User: The target is a DJ-1/PfpI family protein from a Clostridiaceae bacterium.

Target sequence: MKKDNVLFLLADGFEEIEALATLDACRRAGLNCVTASIMPTNIVRGAHDIRVTSDANLADEQVAATDWALIVLPGGMPGSTNLRDDERVIKLLQKTAAAGKYIAAICAAPIVLARAGLIEGKRLTSYPGFAEQLPGAIYVEDAVCQDDRLITARGPALALPFAFKIIEVLCGKNVADEVAAGMLWPMLGKA

Starting minibinder: MSRRERKRERAIRDAALLMRSSYPFYANEPGGRERYERAARDFFRANFGGDEAAYRRFLAYMR

In silico complex, binder last:
């Protein structure tokens, strides 16, 4: 059975919950997830000063050459602006979209999609307050939004529903439900 | 306040809370306070424009 390749792009200032919760859930689903630093080293410092070591670095040409089924853009500030301002990120997103593959962005990260020219006429969401940085999009306030190959979500508390949507589009609803059950997601409404 | 005004004010408050949450990123850097303050101003301008009264409310929400 072929495993889909999923790329997580990590910049200094990334939102730790959004990146790591999504990564954890996607790996539970059996996806081949690679974290790639856009920084000079593989040590990436999150927005709340939690350091992680990425699997790879965007400077490695093999990262851009891999056929990614989906690219995940975690939010966070300044993580989202650091991703937006990296031309390698922008070119990789444009290549991925042109190949008909998925892109998922959460919290502030949809501003990266705007810079890449991927939002015109698309329904999407973001962390509240970013609509003026997303001109041309049909802005919605759904917790998670999918428009074709574009998946967006509002913020860190929604990282798991965001991940379950990613798993659903790549692996099917039954796999997403099994992962959610194993993470005790259905118990959340009983708190 | 109109519905539109209340929605904008909520967005300003939510954005301020997001920016406040990122302070730990800046706290351990030389000049981090100044960089944080510049980032907050740039962030507000990008999201809400140049409304100075609203910026003052944004800063108040960050406290």
């Amino acid at each position: 059975m072929k495993k889909d390749n999923v790329l997580f792009l990590l910049a200094d200032g990334f939102e730790e919950i959004e990146a790591l919760a999504t990564l954890d859930a996607c790996r539970r689903a059996g996806l081949n997830c690679v974290t790639a630093s856009i920084m000079p080293t593989n040590i990436v410092r999150g927005a709340h000063d939690i350091r992680v070591t990425s699997d790879a670095n965007l400077a490695d040409e093999q990262v851009a050459a891999t056929d990614w089924a989906l690219i995940v853009l975690p939010g966070g500030m300044p993580g989202s602006t650091n991703l937006r301002d990296d031309e390698r990120v922008i070119k990789l997103l444009q290549k991925t979209a042109a190949a008909g593959k998925y892109i998922a962005a959460i919290c502030a990260a949809p501003i990266v999609l705007a810079r890449a020219g991927l939002i015109e006429g698309k329904r999407l969401t973001s962390y509240p307050g970013f609509a003026e940085q997303l001109p041309g999009a049909i802005y919605v306030e759904d917790a998670v939004c999918q428009d074709d190959r574009l998946i967006t979500a509002r913020g860190p508390a929604l990282a798991l529903p965001f991940a379950f949507k990613i798993i659903e589009v790549l692996c099917g609803k039954n796999v997403a439900d099994e992962v959610a059950a194993g993470m005790l997601w259905p118990m959340l409404g009983k708190a | 306040m109109s519905r539109r005004e209340r929605k904008r004010e909520r967005a300003i408050r939510d954005a301020a809370l997001l920016m406040r949450s990122s302070y730990p990123f800046y706290a351990n850097e030389p000049g981090g306070r100044e960089r944080y303050e510049r980032a907050a101003r740039d962030f507000f301008r990008a999201n809400f424009g140049g409304d100075e009264a609203a910026y003052r409310r944004f800063l108040a929400y960050m406290r």

Advisor: All structures and binding changes here are computed predictions, with no measurement to confirm them.

User: What does Arg4Lys do in the binder's first helix?

Advisor: Affinity is expected to stay about the same. Both side chains are positively charged and neither makes a lasting contact with the target. The starting design remains the parent.

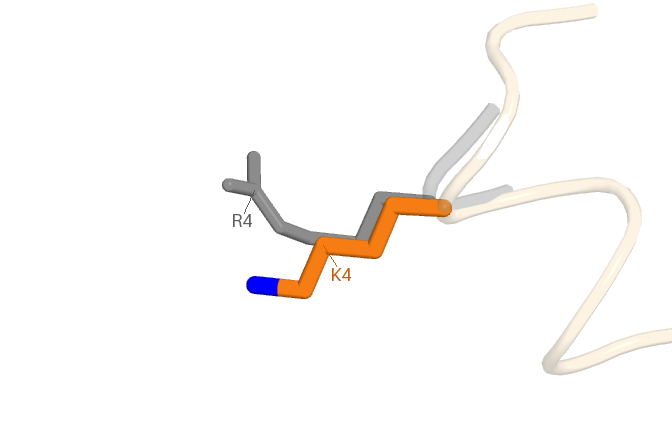
Arg4Lys, with the old side chain gray and the new one orange; target residues, blue in these close-ups, are too distant to appear. Each close-up shows one of several predicted models, with close polar atoms joined by dashes; the text counts only contacts that most of the models share.

User: What about Leu18Phe and Pro24Ala in the first helix, with Phe48Tyr in the second?

Advisor: This variant is expected to reduce affinity sharply and is dropped. In the parent, Leu18 rests against the target's Tyr127 and Phe130, Pro24 against its His48, and Phe48 against its Gly129. The variant cannot be placed reliably on the target, and no single substitution can be blamed.

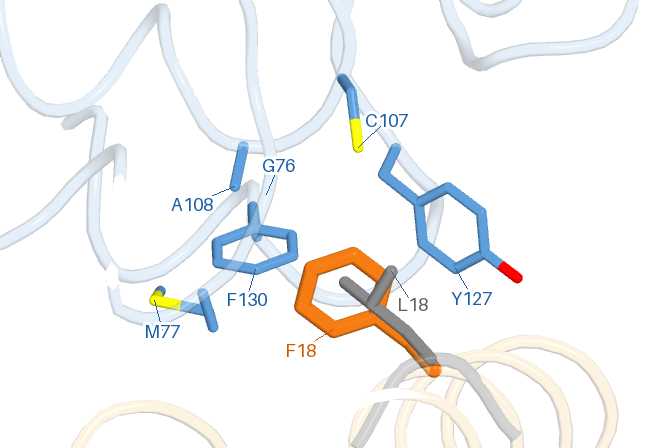
Leu18Phe with target Gly76, Met77, Cys107, Ala108, Tyr127 and Phe130.

User: And Leu18Phe combined with Ser22Tyr and Asn47Ser?

Advisor: Together they are expected to enhance affinity, making this the new parent. Phe18 keeps leucine's contacts and also reaches the target's Met77, Cys107 and Ala108. Ser22 only grazed the target's Ala47 and Met77, whereas Tyr22 lies against both, along with Glu15, His48 and Gly76. Ser47 retains the hydrogen bond to target Gln133 but gives up asparagine's contacts with Gly129 and Phe130.

The binder also loses Lys7's salt bridge to target Glu141, and the hydrogen bonds from Asp14 and Asn28 to target Tyr127 and Asp49. The surface buried by the new rings plausibly outweighs these losses, though the variant does not separate the substitutions' effects.

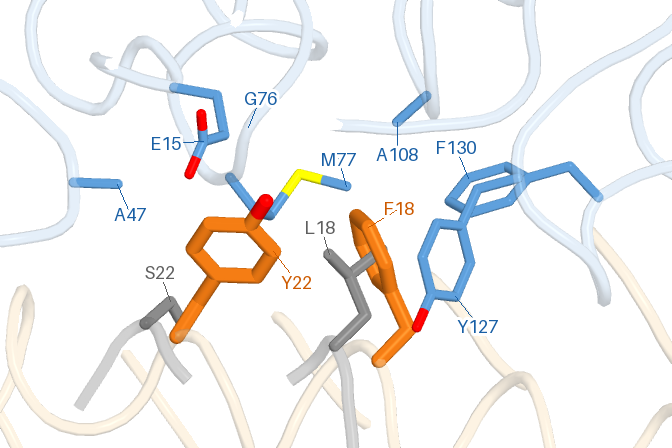
Leu18Phe and Ser22Tyr with target Glu15, Ala47, Gly76, Met77, Ala108, Tyr127 and Phe130.

User: How does Phe18Ile fare?

Advisor: It is expected to reduce affinity greatly, so Phe18 stays. Isoleucine touches the target's Tyr127, Gly129 and Phe130 but no longer reaches Met77, Cys107 or Ala108. The binder's Tyr22 also loses target Glu15 and His48. A short, branched side chain seems to underfill this pocket and unsettle the nearby packing.

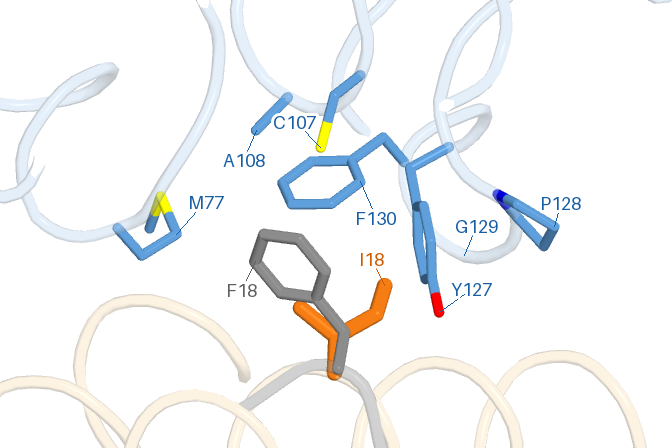
Phe18Ile with target Met77, Cys107, Ala108, Tyr127, Pro128, Gly129 and Phe130.

User: What happens with Phe18Lys?

Advisor: A large reduction in affinity is expected, and the parent is kept. No dependable bound arrangement emerges. Phe18 sits among largely nonpolar target side chains, where burying a charge would probably be costly.

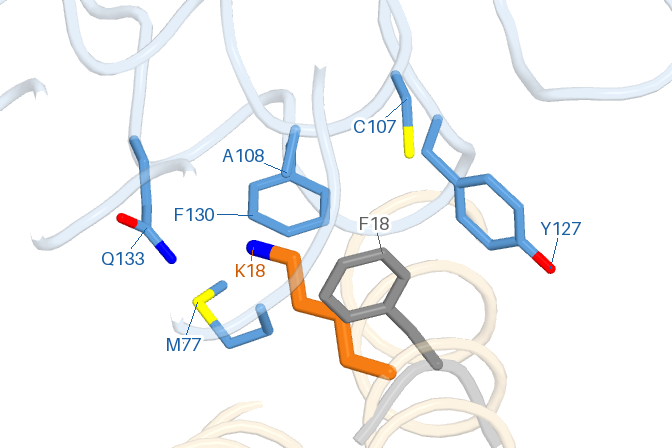
Phe18Lys overlaid on the parent's pose, with target Met77, Cys107, Ala108, Tyr127, Phe130 and Gln133.

User: And Phe18Tyr?

Advisor: Tyrosine is expected to reduce affinity, though less severely, and is not adopted. It touches the same target residues as phenylalanine, so the contacts do not explain the difference. Its hydroxyl may crowd the pocket or be buried without a hydrogen-bonding partner.

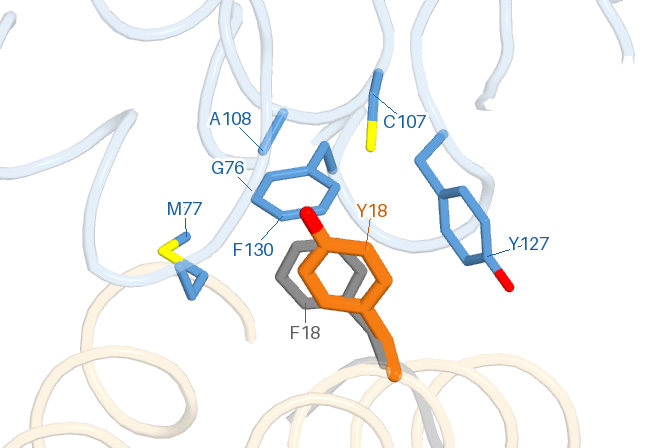
Phe18Tyr with target Gly76, Met77, Cys107, Ala108, Tyr127 and Phe130.

User: What does Phe43Leu do in the second helix?

Advisor: It is expected to enhance affinity and joins the parent. Both residues lean on the target's Phe130, leaving no change of partner to account for the gain. The smaller leucine might simply fit more comfortably against that ring.

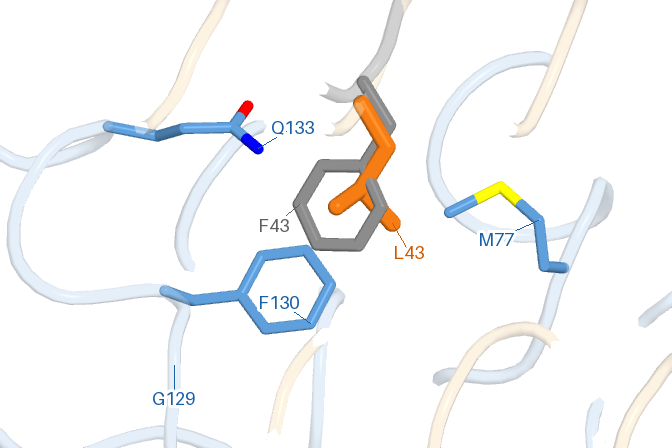
Phe43Leu with target Met77, Gly129, Phe130 and Gln133.

User: How about Phe18Trp, Phe25Tyr and Ser47Tyr together?

Advisor: The combination is expected to reduce affinity steeply and is discarded. Its position on the target is too uncertain to assign contacts. In the parent, Phe18 fills its pocket and Ser47 hydrogen-bonds to target Gln133. Phe25 nestles among the target's Asp12, Gly13, Arg45, Ala47 and Pro78, with backbone-mediated hydrogen bonds to Arg45 and Ala47. Every substitution adds bulk, so crowding is plausible, but where it would arise is unresolved.

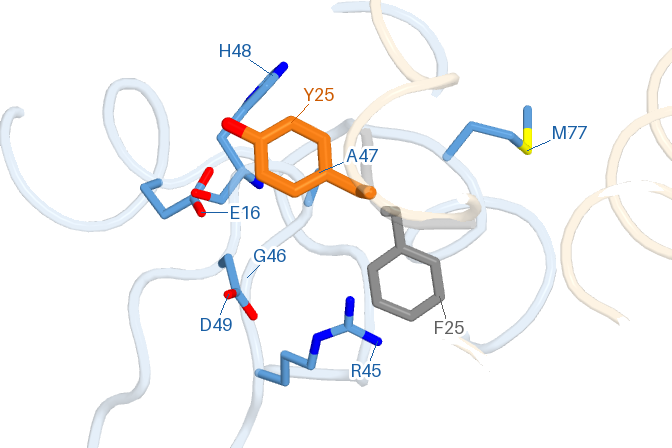
Phe25Tyr overlaid on the parent's pose, with target Glu16, Arg45, Gly46, Ala47, His48, Asp49 and Met77.

User: What does Pro24Ala do alone?

Advisor: Little change in affinity is expected, and proline stays. In this parent it only brushes the target's Ala47 and His48, while alanine just skims its Arg45. Neither appears to contribute much.

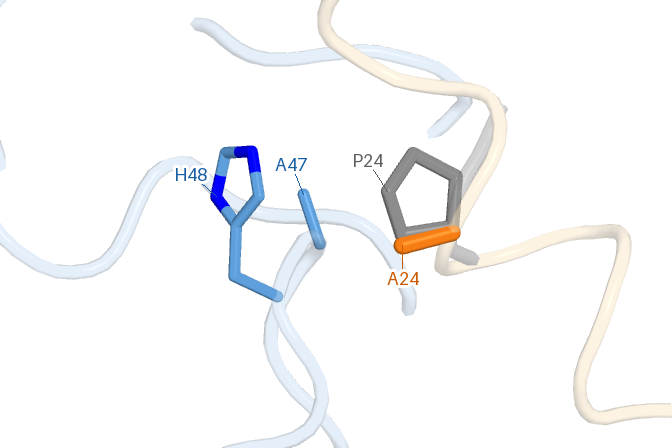
Pro24Ala with target Ala47 and His48.

User: And Glu29Gln, in the loop after the first helix?

Advisor: Affinity is expected to be essentially unchanged, so the parent stands. Glu29 forms a salt bridge with the target's Arg45, which neutral glutamine hardly touches. The bridge apparently adds little, as often happens when water competes for charged groups.

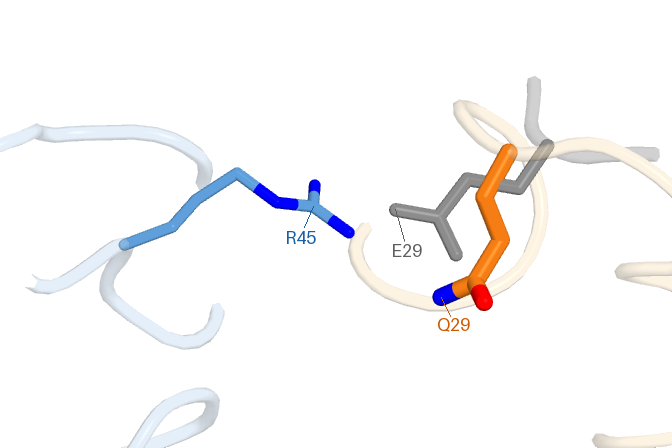
Glu29Gln with target Arg45.

User: What about Ala15Leu in the first helix?

Advisor: This substitution is expected to enhance affinity and is carried forward. Alanine scarcely reaches the target's Pro128 and Gly129, whereas leucine settles against its Phe130. That likely extends the hydrophobic cluster that the binder's Phe18 and Leu43 form around the same ring.

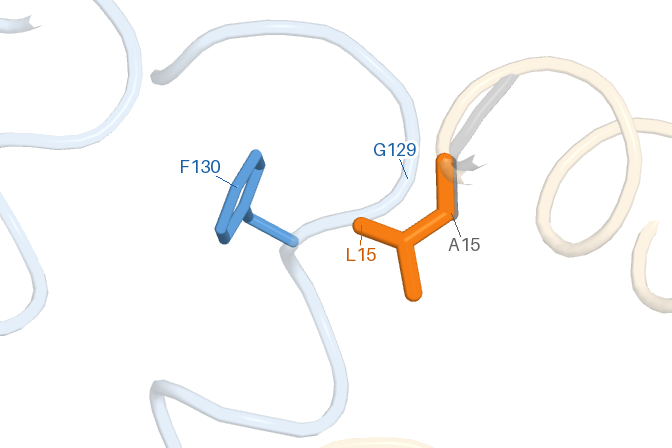
Ala15Leu with target Gly129 and Phe130.

User: What does Arg56Gln do in the third helix?

Advisor: It is expected to leave affinity much as it is, and is not kept. A positive charge disappears, but neither residue engages the target consistently.

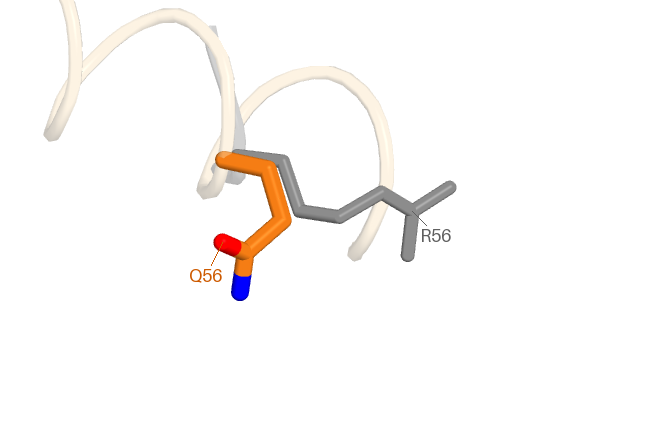
Arg56Gln, with no target residue near enough to draw.

User: And Gly50Asp, in the loop before that helix?

Advisor: No appreciable shift in affinity is expected, so glycine remains. The position has no persistent target partner before or after, which probably makes the added negative charge unimportant.

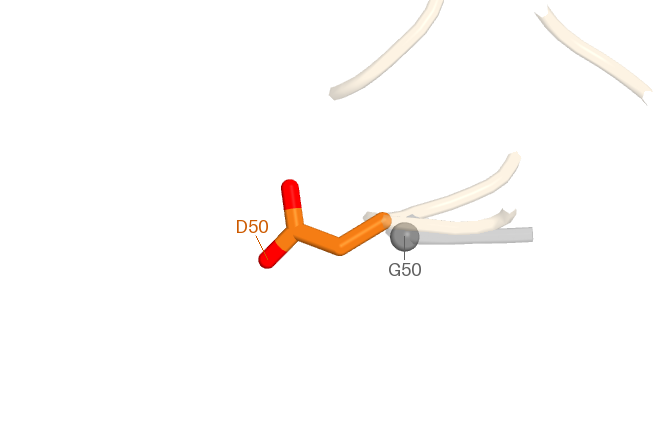
Gly50Asp, with no target residue within drawing range.

User: How does Pro24Ala fare in the parent carrying Leu15?

Advisor: Again the expected effect on affinity is negligible, and the parent is retained. Here proline does rest on the target's His48, while alanine holds no target contact, suggesting that this packing is dispensable.

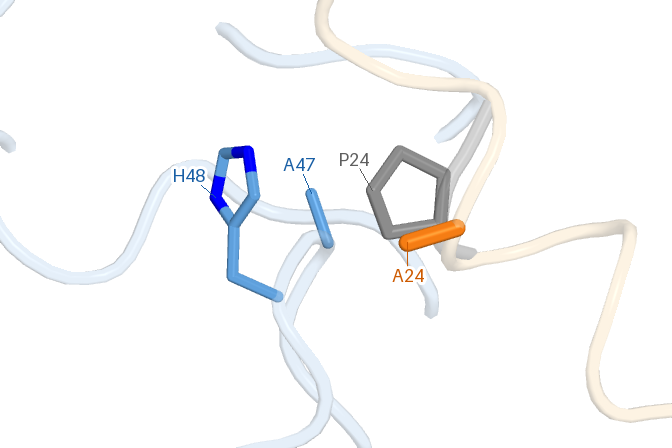
Pro24Ala beside target Ala47 and His48.

User: What happens with Phe18Met?

Advisor: Methionine is expected to reduce affinity and is not adopted. It keeps the target's Tyr127 and Phe130 but loses Met77, Cys107 and Ala108. The binder's Met19, Tyr22 and Pro24 also lose their respective contacts with target Met77, Glu15 and His48.

Earlier in the helix, Lys7 regains its salt bridge to target Glu141, Ala11 meets target Pro128, and Asp14 recovers its hydrogen bond to target Tyr127. These gains evidently fall short. A flexible chain seems to fill the pocket less well than a flat, nonpolar ring.

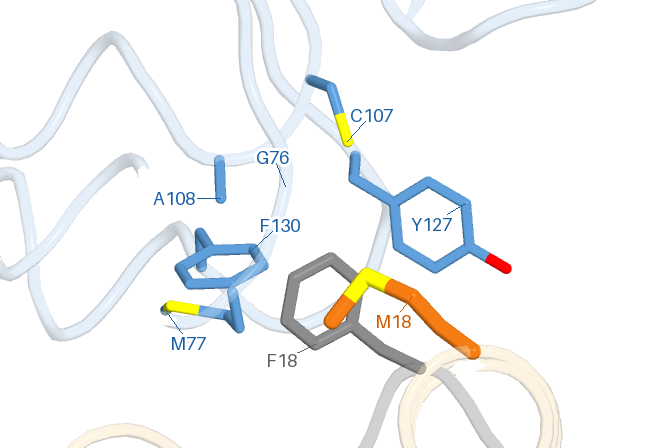
Phe18Met with target Gly76, Met77, Cys107, Ala108, Tyr127 and Phe130.

User: Which design comes out best overall?

Advisor: The parent carrying Ala15Leu, Leu18Phe, Ser22Tyr, Phe43Leu and Asn47Ser. Its interface is modelled with confidence, and its predicted affinity is far higher than the starting design's.

Final sequence: MSRRERKRERAIRDLALFMRSYYPFYANEPGGRERYERAARDLFRASFGGDEAAYRRFLAYMR

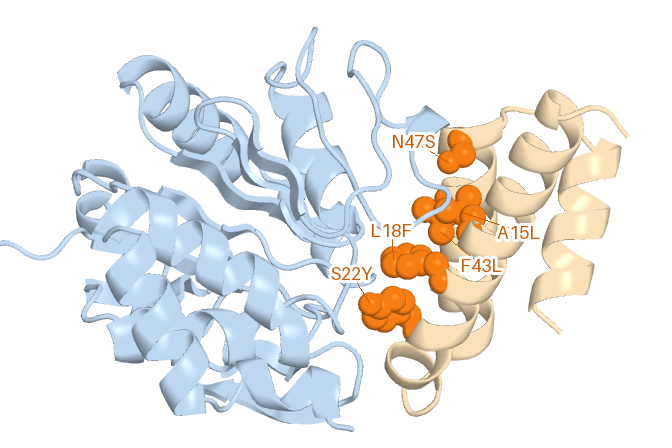
The final complex, with the target pale blue, the binder pale orange and side chains that differ from the start as orange spheres.

User: What does this target want from a binder?

Advisor: The predictions favor close aromatic and hydrophobic packing, mostly from the first helix. Binder position 18 prefers phenylalanine, reaching from the target's Tyr127 and Phe130 to Met77, Cys107 and Ala108. Leucines at binder positions 15 and 43 are favored against target Phe130.

The binder's Tyr22 spreads across the target's Glu15, Ala47, His48, Gly76 and Met77, and its Phe25 sits by target Arg45, Ala47 and Pro78. Binder Ser47 supplies a small hydrogen-bonding group for target Gln133. None of these three is changed alone, so their individual requirements are less certain.

Charge changes at binder positions 29, 50 and 56 matter little to predicted affinity, as do Arg4Lys and Pro24Ala. The predictions argue against isoleucine or lysine at position 18, less strongly against tyrosine or methionine, and against enlarging positions 18, 25 and 47 together.